# Reshaping an antibody against a Chryseobacterium T9SS domain

The surface this antibody Fv covers is a patch of strands and loops, with hydrophobic side chains lying among polar and charged ones. It belongs to the T9SS C-terminal target domain-containing protein of Chryseobacterium carnipullorum.

Target: MSDLHEFYYSVSDQKKYERKTSVYPDPVKEALTIQNAPSKEYKIFSMVGNLSLSGSLERDSIHVSGLTKRVYIIQIGDVIKKFIKD

Starting design: VH: QVQLQQSGPELVKPGVSVKISCKASGYISPVSFVYWVKQRPGQGLEWIGWILPVLGLIKYNEKFKGKATLTADTSSSTASMQLSSLTSEDSAVYFCARNKDEAIKYWGQGTSVTVSS VL: DIVLTQSPASLAVSLGQRATISCRASESLLEDVYNFLNWYQQKPGQPPKLLIYRASNLASGIPARFSGSGSRTDFTLTINPVEADDVATYYCQQMLQNPLTFGSGTKLEIK

Predicted complex (target, then binder):
Amino acid sequence: MSDLHEFYYSVSDQKKYERKTSVYPDPVKEALTIQNAPSKEYKIFSMVGNLSLSGSLERDSIHVSGLTKRVYIIQIGDVIKKFIKD
Amino acid sequence: QVQLQQSGPELVKPGVSVKISCKASGYISPVSFVYWVKQRPGQGLEWIGWILPVLGLIKYNEKFKGKATLTADTSSSTASMQLSSLTSEDSAVYFCARNKDEAIKYWGQGTSVTVSS
Amino acid sequence: DIVLTQSPASLAVSLGQRATISCRASESLLEDVYNFLNWYQQKPGQPPKLLIYRASNLASGIPARFSGSGSRTDFTLTINPVEADDVATYYCQQMLQNPLTFGSGTKLEIK
Repeated sequence: MSDLHEFYYSVSDQKKYERKTSVYPDPVKEALTIQNAPSKEYKIFSMVGNLSLSGSLERDSIHVSGLTKRVYIIQIGDVIKKFIKD
Repeated sequence: QVQLQQSGPELVKPGVSVKISCKASGYISPVSFVYWVKQRPGQGLEWIGWILPVLGLIKYNEKFKGKATLTADTSSSTASMQLSSLTSEDSAVYFCARNKDEAIKYWGQGTSVTVSS
Repeated sequence: DIVLTQSPASLAVSLGQRATISCRASESLLEDVYNFLNWYQQKPGQPPKLLIYRASNLASGIPARFSGSGSRTDFTLTINPVEADDVATYYCQQMLQNPLTFGSGTKLEIK
């Protein structure tokens, strides 16, 4: 059975893996969101792993008004998470 | 209930290396750090470094670069620290620990390392 | 590196009285509205045990006779009333930036 390149990466395969991500507020204050993202980059960090922000998204959001207050993490490509901020 | 179980005491001669393991059981946030802390007999606490397994990030206290090497295996919920080229200065109890948010909250029982001539 | 200096190095307090332990940071530990200083208790042969996080928040399961206060560079752990079970060494620890650092420790005894 070696001819299965006939495109099992079809629409139905996508449905098996959709609707994970999310993120949202949490707390937050001033934006975040994300939903199903896995990618359009990002990062963020701290809890003293540093970095503290990075870039891309926009409509599915982020901004997070100059951060601080704290906790964090995020990432986005293959997700990750936590948060809080405010 | 979170528990961190460390490997047993080590009595070794100068120049060798040892590897201390730290295994977690119970619920631990998938995004928590593992910290390593040294305490010499009758002395205070000294941070060696941390590893954030989920992102593969590591940070060492400059004092311990070259001495300590941190690794983690998320599939077995085990973090490890190798101490190389041991001297009597390395005789101490070593703790692993994990955070809850902004505090280092969960601690292993400690592993005694004694380097004797 | 942020140096944390504790005082006194040791103190003896009568049962039922108040113990006050000081921690001074070489740089402000305030970021935004929080001070990233934690307090730990350690008894011989045991790991440290978290008492207070972010300067003034009591950790889960810790008796209310422990409290933390202070801001920026000056912090205090208060134990009131002191009980026999409080014989231990106490450490402050900053969680603001790398390298993470601990205070020099304060040994509490009952007199």

All structures and binding effects here, however believable, are computed rather than measured. Numbering is sequential along each chain. Binder residues are marked heavy or light, and unmarked residues are the target's. Each mutant is built from and compared with the working design, the best so far.

## Heavy leucine 55 to tryptophan and alanine 103 to serine

With these swaps in place, the binder is predicted to outbind the starting design, and both are kept. In CDR-H2, heavy Leu55 touches Phe45, Gln75 and Ile80, whereas tryptophan spreads across Ile73, Ile80, Lys81 and Lys82. The pose shifts, bringing heavy Val31 against Phe45 and Gln75. Heavy Ser103 only grazes Asn50, so the broad ring is the likelier, though untested, cause.

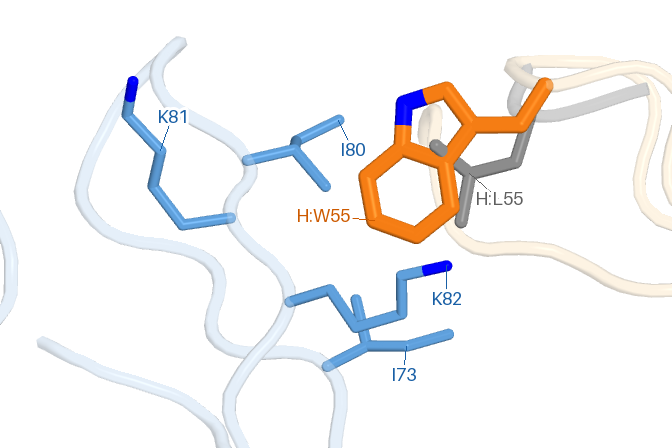
Heavy leucine 55 to tryptophan near Ile73, Ile80 and Lys82, with the old side chain gray (overlaid on the new pose), the new orange and the target blue. The close-ups each come from a single predicted structure, whose polar contacts are dashed; a bond that most other predictions lack is treated as absent in the text.

## Heavy proline 30 to isoleucine, phenylalanine 33 to leucine and asparagine 99 to arginine; light leucine 100 to phenylalanine

For this mutant, predicted association is strongly disfavored, and no reliable complex emerges. In the working design, heavy Phe33 of CDR-H1 covers Met47 through Gly49, heavy Asn99 hydrogen-bonds to the Gly49 backbone, and light Leu100 touches Val48. Changing all three may spoil the fit around this loop. Heavy Pro30 sits apart, against Ile80.

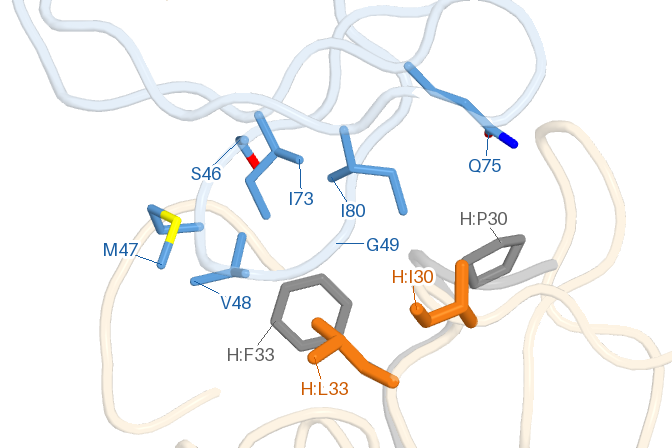
Heavy phenylalanine 33 to leucine and proline 30 to isoleucine, overlaid on the earlier pose near Val48 and Ile80.

## Heavy tyrosine 27 to leucine and phenylalanine 33 to threonine; light glutamate 31 to threonine and phenylalanine 36 to histidine

The target is expected to bind this mutant far less readily, again without a dependable pose. Threonine can replace neither the ring of heavy Phe33 nor the charge of light Glu31, which pairs with Arg70 from CDR-L1. Light Phe36 also gives up its ring beside Asn50, so the blame cannot be apportioned.

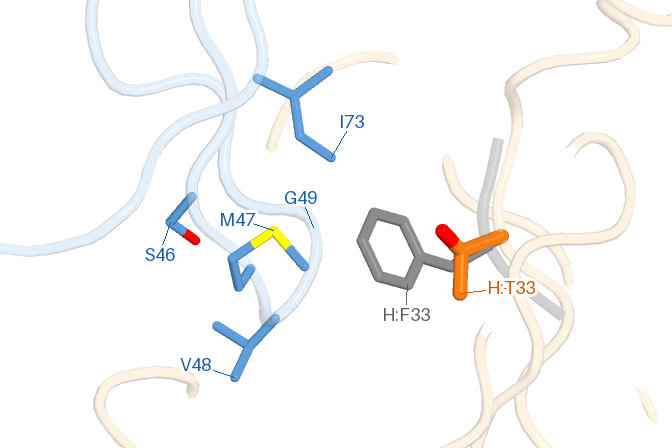
Heavy phenylalanine 33 to threonine, overlaid on the earlier pose beside Met47, Val48 and Gly49.

## Heavy valine 31 to methionine; light phenylalanine 36 to tryptophan

With this pair in place, the modelled binder underperforms the working design. Heavy Met31 adds Ile73 to valine's contacts, but neighboring heavy Phe33 loses Ile73 and Met47, so the longer side chain may merely displace other packing. Light Trp36 still meets Asn50.

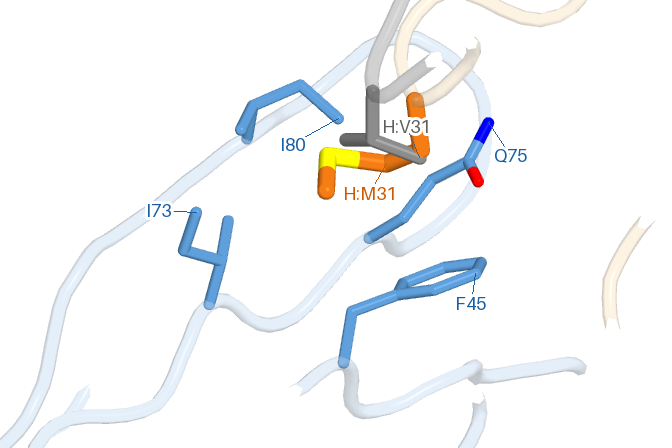
Heavy valine 31 to methionine among Phe45, Ile73, Gln75 and Ile80.

## Heavy valine 31 to methionine; light aspartate 32 to asparagine and phenylalanine 36 to tryptophan

For this combination, computed association is on par with the working design, which stays. Only light Asn32 distinguishes it from the previous mutant, so the amide appears to recover the deficit. It makes aspartate's hydrogen bonds to Thr68 and Tyr72, perhaps at a lower cost for shedding water. Light Trp36 now also reaches Leu51.

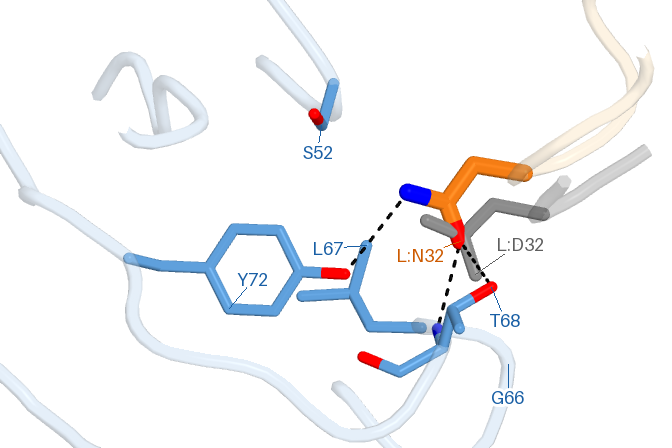
Light aspartate 32 to asparagine beside Leu67, Thr68 and Tyr72.

## Heavy tryptophan 55 to tyrosine; light phenylalanine 36 to tyrosine and methionine 95 to glutamate

The target is predicted to bind this mutant much less readily. Heavy Tyr55 keeps tryptophan's partners and adds hydrogen bonds to the Ile80 and Lys82 backbones, while light Tyr36 stays against Asn50. In CDR-L3, light Glu95 loses methionine's contact with Gly49. An unpaired charge there may outweigh the new bonds.

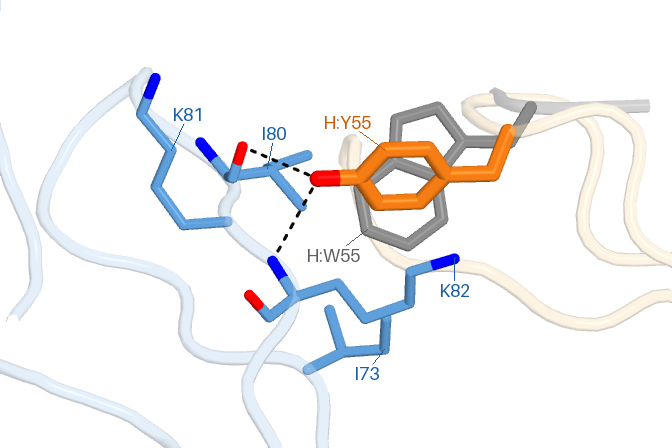
Heavy tryptophan 55 to tyrosine beside Ile73, Ile80, Lys81 and Lys82.

## Heavy tryptophan 55 to leucine and lysine 100 to histidine; light phenylalanine 36 to tryptophan and methionine 95 to phenylalanine

With these swaps, the modelled binder falls far behind the working design. The pose shifts: heavy Leu55 moves to Lys43 and Phe45, light Trp36 turns from Asn50 to Arg70, and heavy Val31 loses Phe45 and Gln75. Heavy position 100 makes no lasting contact either way. The displaced packing plausibly explains the drop.

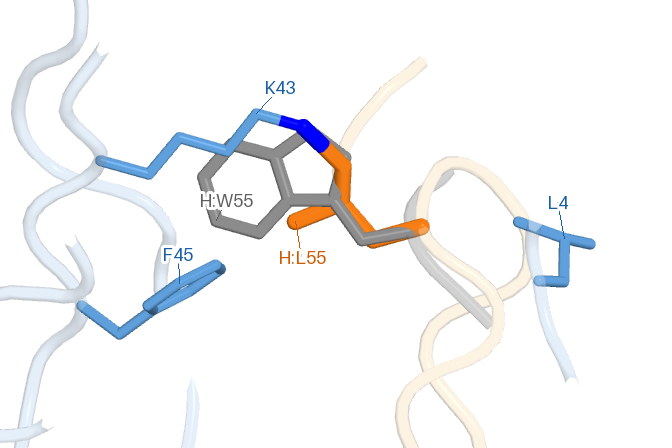
Heavy tryptophan 55 to leucine near Lys43 and Phe45, with the old binder overlaid on the new pose.

## Heavy tyrosine 35 to aspartate and aspartate 101 to glutamate

For this pair, predicted association is heavily disfavored, with no trustworthy pose. Heavy Tyr35 hydrogen-bonds to the Val48 backbone, a reach aspartate probably cannot manage. In CDR-H3, heavy Asp101 touches Leu51 and forms a salt bridge with Lys43, and glutamate's extra length could disturb that fit.

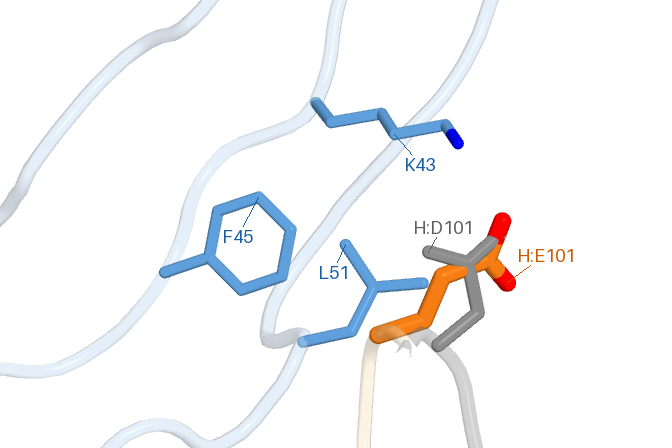
Heavy aspartate 101 to glutamate, overlaid on the earlier pose near Lys43 and Leu51.

## Heavy proline 30 to isoleucine; light aspartate 32 to asparagine, phenylalanine 36 to tryptophan and methionine 95 to phenylalanine

The target is expected to bind this mutant more readily, and all four swaps carry forward. Heavy Ile30 extends from Ile80 to Asp78, light Trp36 adds Leu51 to Asn50, and light Phe95 adds Val48 to Gly49 and Asn50. Light Asn32 still bonds to Thr68 and Tyr72. Broader packing without a change of pose probably accounts for the joint gain.

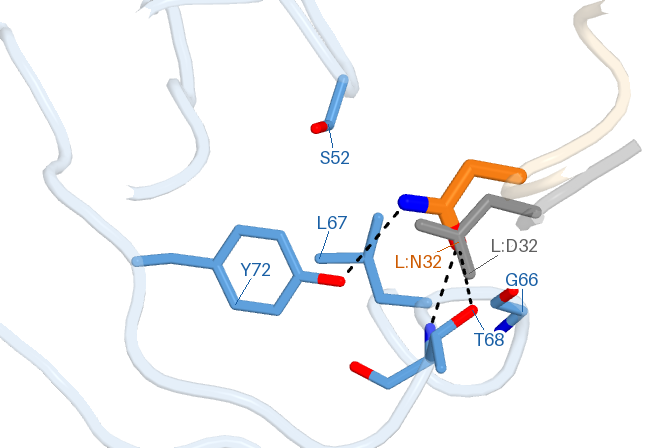
Light aspartate 32 to asparagine near Gly66, Leu67, Thr68 and Tyr72.

## Heavy valine 31 to methionine and tryptophan 55 to leucine; light glutamate 31 to aspartate

With these in place, the binder is predicted to underperform badly and finds no convincing pose. Both heavy swaps alter the packing around Ile80, while the shorter light Asp31 may struggle to reach glutamate's partners, Thr68 and Arg70.

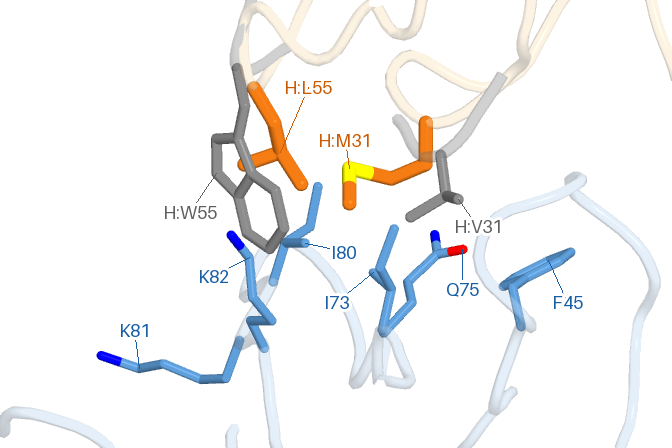
Heavy valine 31 to methionine and tryptophan 55 to leucine, overlaid on the earlier pose near Phe45, Ile73 and Ile80.

## Heavy tryptophan 55 to leucine; light asparagine 32 to aspartate and tryptophan 36 to phenylalanine

For these reversions, computed association is strongly disfavored. The binder docks differently, recovering starting contacts: heavy Leu55 with Phe45, Gln75 and Ile80, light Asp32 with Thr68 and Lys69, and light Phe36 with Arg70. The three replaced residues may together help hold the newer pose.

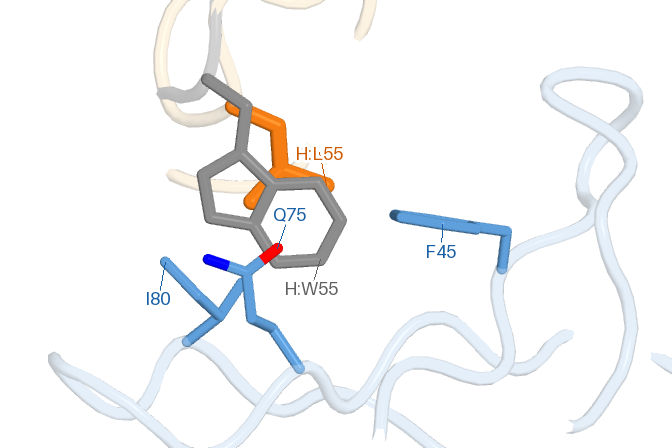
Heavy tryptophan 55 to leucine near Phe45, Gln75 and Ile80, with the old binder overlaid on the new pose.

## Heavy phenylalanine 33 to leucine; light tyrosine 34 to asparagine

The target is predicted to bind this mutant less readily. Heavy Leu33 keeps Val48 and Gly49 but misses Met47 and Ile73. Light position 34 only brushes Ser52 in either form, yet nearby light Asn32 loses its hydrogen bonds. Either loss could matter.

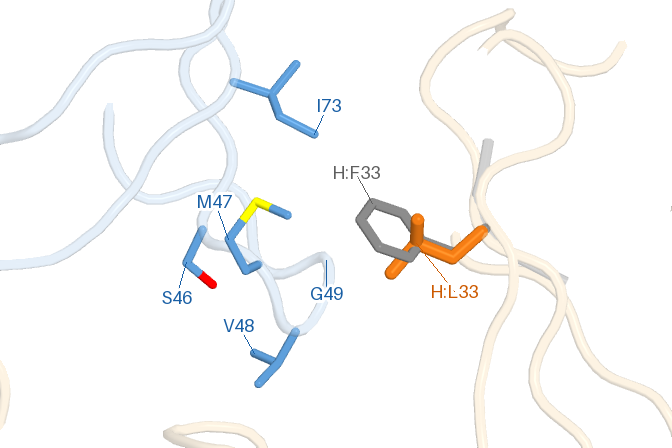
Heavy phenylalanine 33 to leucine near Met47, Val48, Gly49 and Ile73.

## Heavy valine 31 to methionine, tryptophan 55 to leucine and glutamate 102 to tyrosine

With these swaps in place, the modelled binder outbinds the working design and replaces it. Heavy Met31 gains Ile73, and heavy Leu55 holds Ile73 and Ile80 while releasing Lys81 and Lys82. Heavy Tyr102 sets a ring against Leu51, probably a better partner for it than a carboxylate. The first two swaps fared badly alongside light Asp31, suggesting that the tyrosine, the retained light Glu31, or both make the difference.

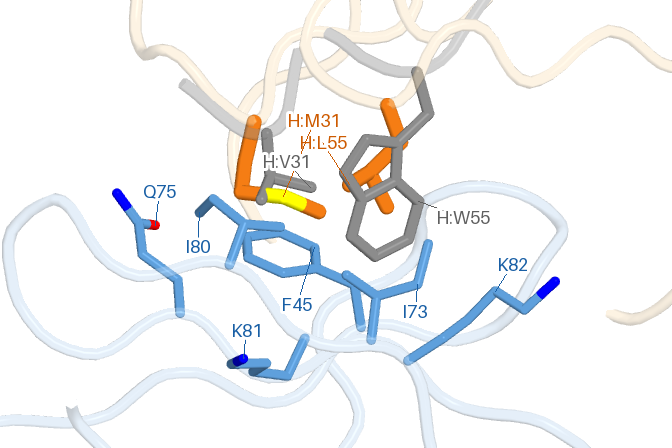
Heavy tryptophan 55 to leucine and valine 31 to methionine beside Phe45, Ile73 and Ile80.

## Heavy methionine 31 to valine; light asparagine 32 to aspartate and tryptophan 36 to phenylalanine

For this mutant, predicted association is disfavored relative to the working design. Heavy Val31 loses Ile73, light Phe36 loses Leu51, and light Asp32 merely skims Gly66 instead of bonding to Thr68 and Tyr72. The cost is probably shared.

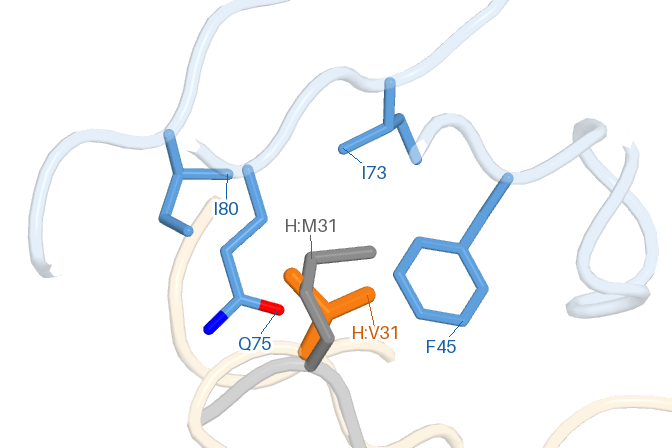
Heavy methionine 31 to valine among Phe45, Ile73, Gln75 and Ile80.

## Light asparagine 32 to lysine and asparagine 98 to arginine

The target is expected to bind this mutant less readily. Light Lys32 rests against Gly66, abandoning Thr68 and Tyr72, and light Arg98 loses asparagine's hydrogen bond to the Met47 backbone. Long, charged side chains seem ill suited to these close polar contacts.

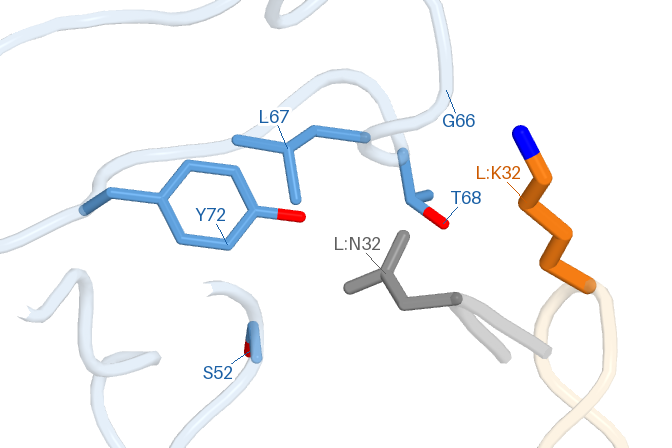
Light asparagine 32 to lysine near Gly66, Thr68 and Tyr72.

## Heavy serine 29 to valine and aspartate 101 to asparagine

With these in place, the binder is predicted to match the working design, which stays. Heavy position 29 loses only a glancing contact with Gln75. Heavy Asn101 trades the Lys43 salt bridge for a hydrogen bond and keeps its backbone bond to Leu51, so the charge appears dispensable.

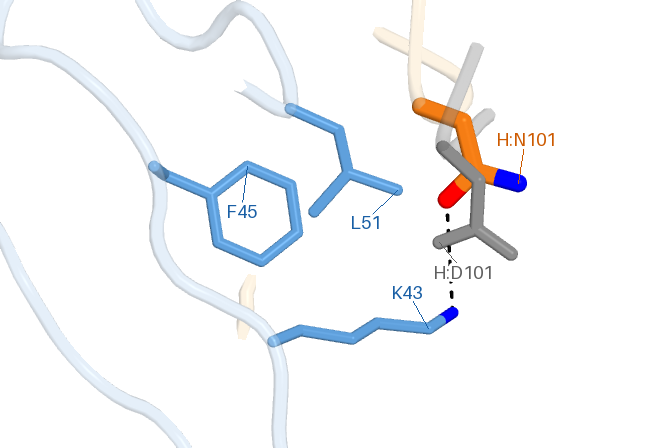
Heavy aspartate 101 to asparagine beside Lys43 and Leu51.

## What the predictions favor

The best design carries heavy Ile30, Met31, Tyr102 and Ser103 and light Asn32, Trp36 and Phe95, with heavy position 55 back at leucine. It is predicted to bind far better than the start, with a confidently modelled interface.

Final design: VH: QVQLQQSGPELVKPGVSVKISCKASGYISIMSFVYWVKQRPGQGLEWIGWILPVLGLIKYNEKFKGKATLTADTSSSTASMQLSSLTSEDSAVYFCARNKDYSIKYWGQGTSVTVSS VL: DIVLTQSPASLAVSLGQRATISCRASESLLENVYNWLNWYQQKPGQPPKLLIYRASNLASGIPARFSGSGSRTDFTLTINPVEADDVATYYCQQFLQNPLTFGSGTKLEIK

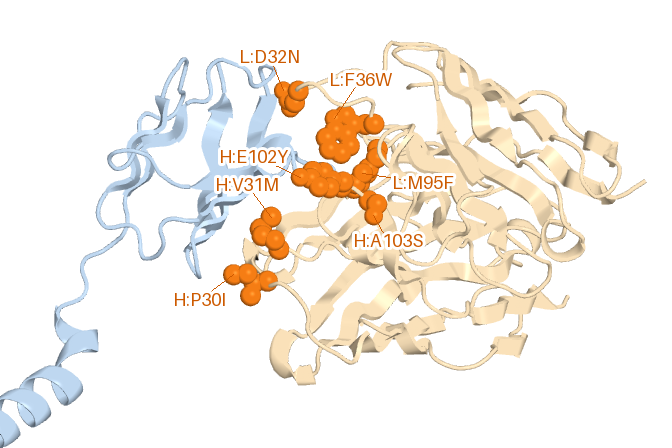
The final complex, with the target pale blue, the binder pale orange and side chains differing from the start as orange spheres.

The predictions favor hydrophobic side chains at heavy 30, 31 and 55 over the patch formed by Phe45, Ile73 and Ile80, with the best sizes depending on the other swaps present. Along the loop from Val48 to Leu51 they favor aromatic rings at heavy 33, 35 and 102 and light 36 and 95.

Polar contacts suit asparagine at light 32 for Thr68 and Tyr72, and at light 98 and heavy 99 for the loop backbone. Light Glu31 pairs with Arg70, and heavy 101 takes aspartate or asparagine opposite Lys43. The changes to avoid, though seen only in combination, are shrinking heavy Phe33 or Tyr35, shortening light Glu31, placing an acid at light 95, and replacing those asparagines with lysine or arginine.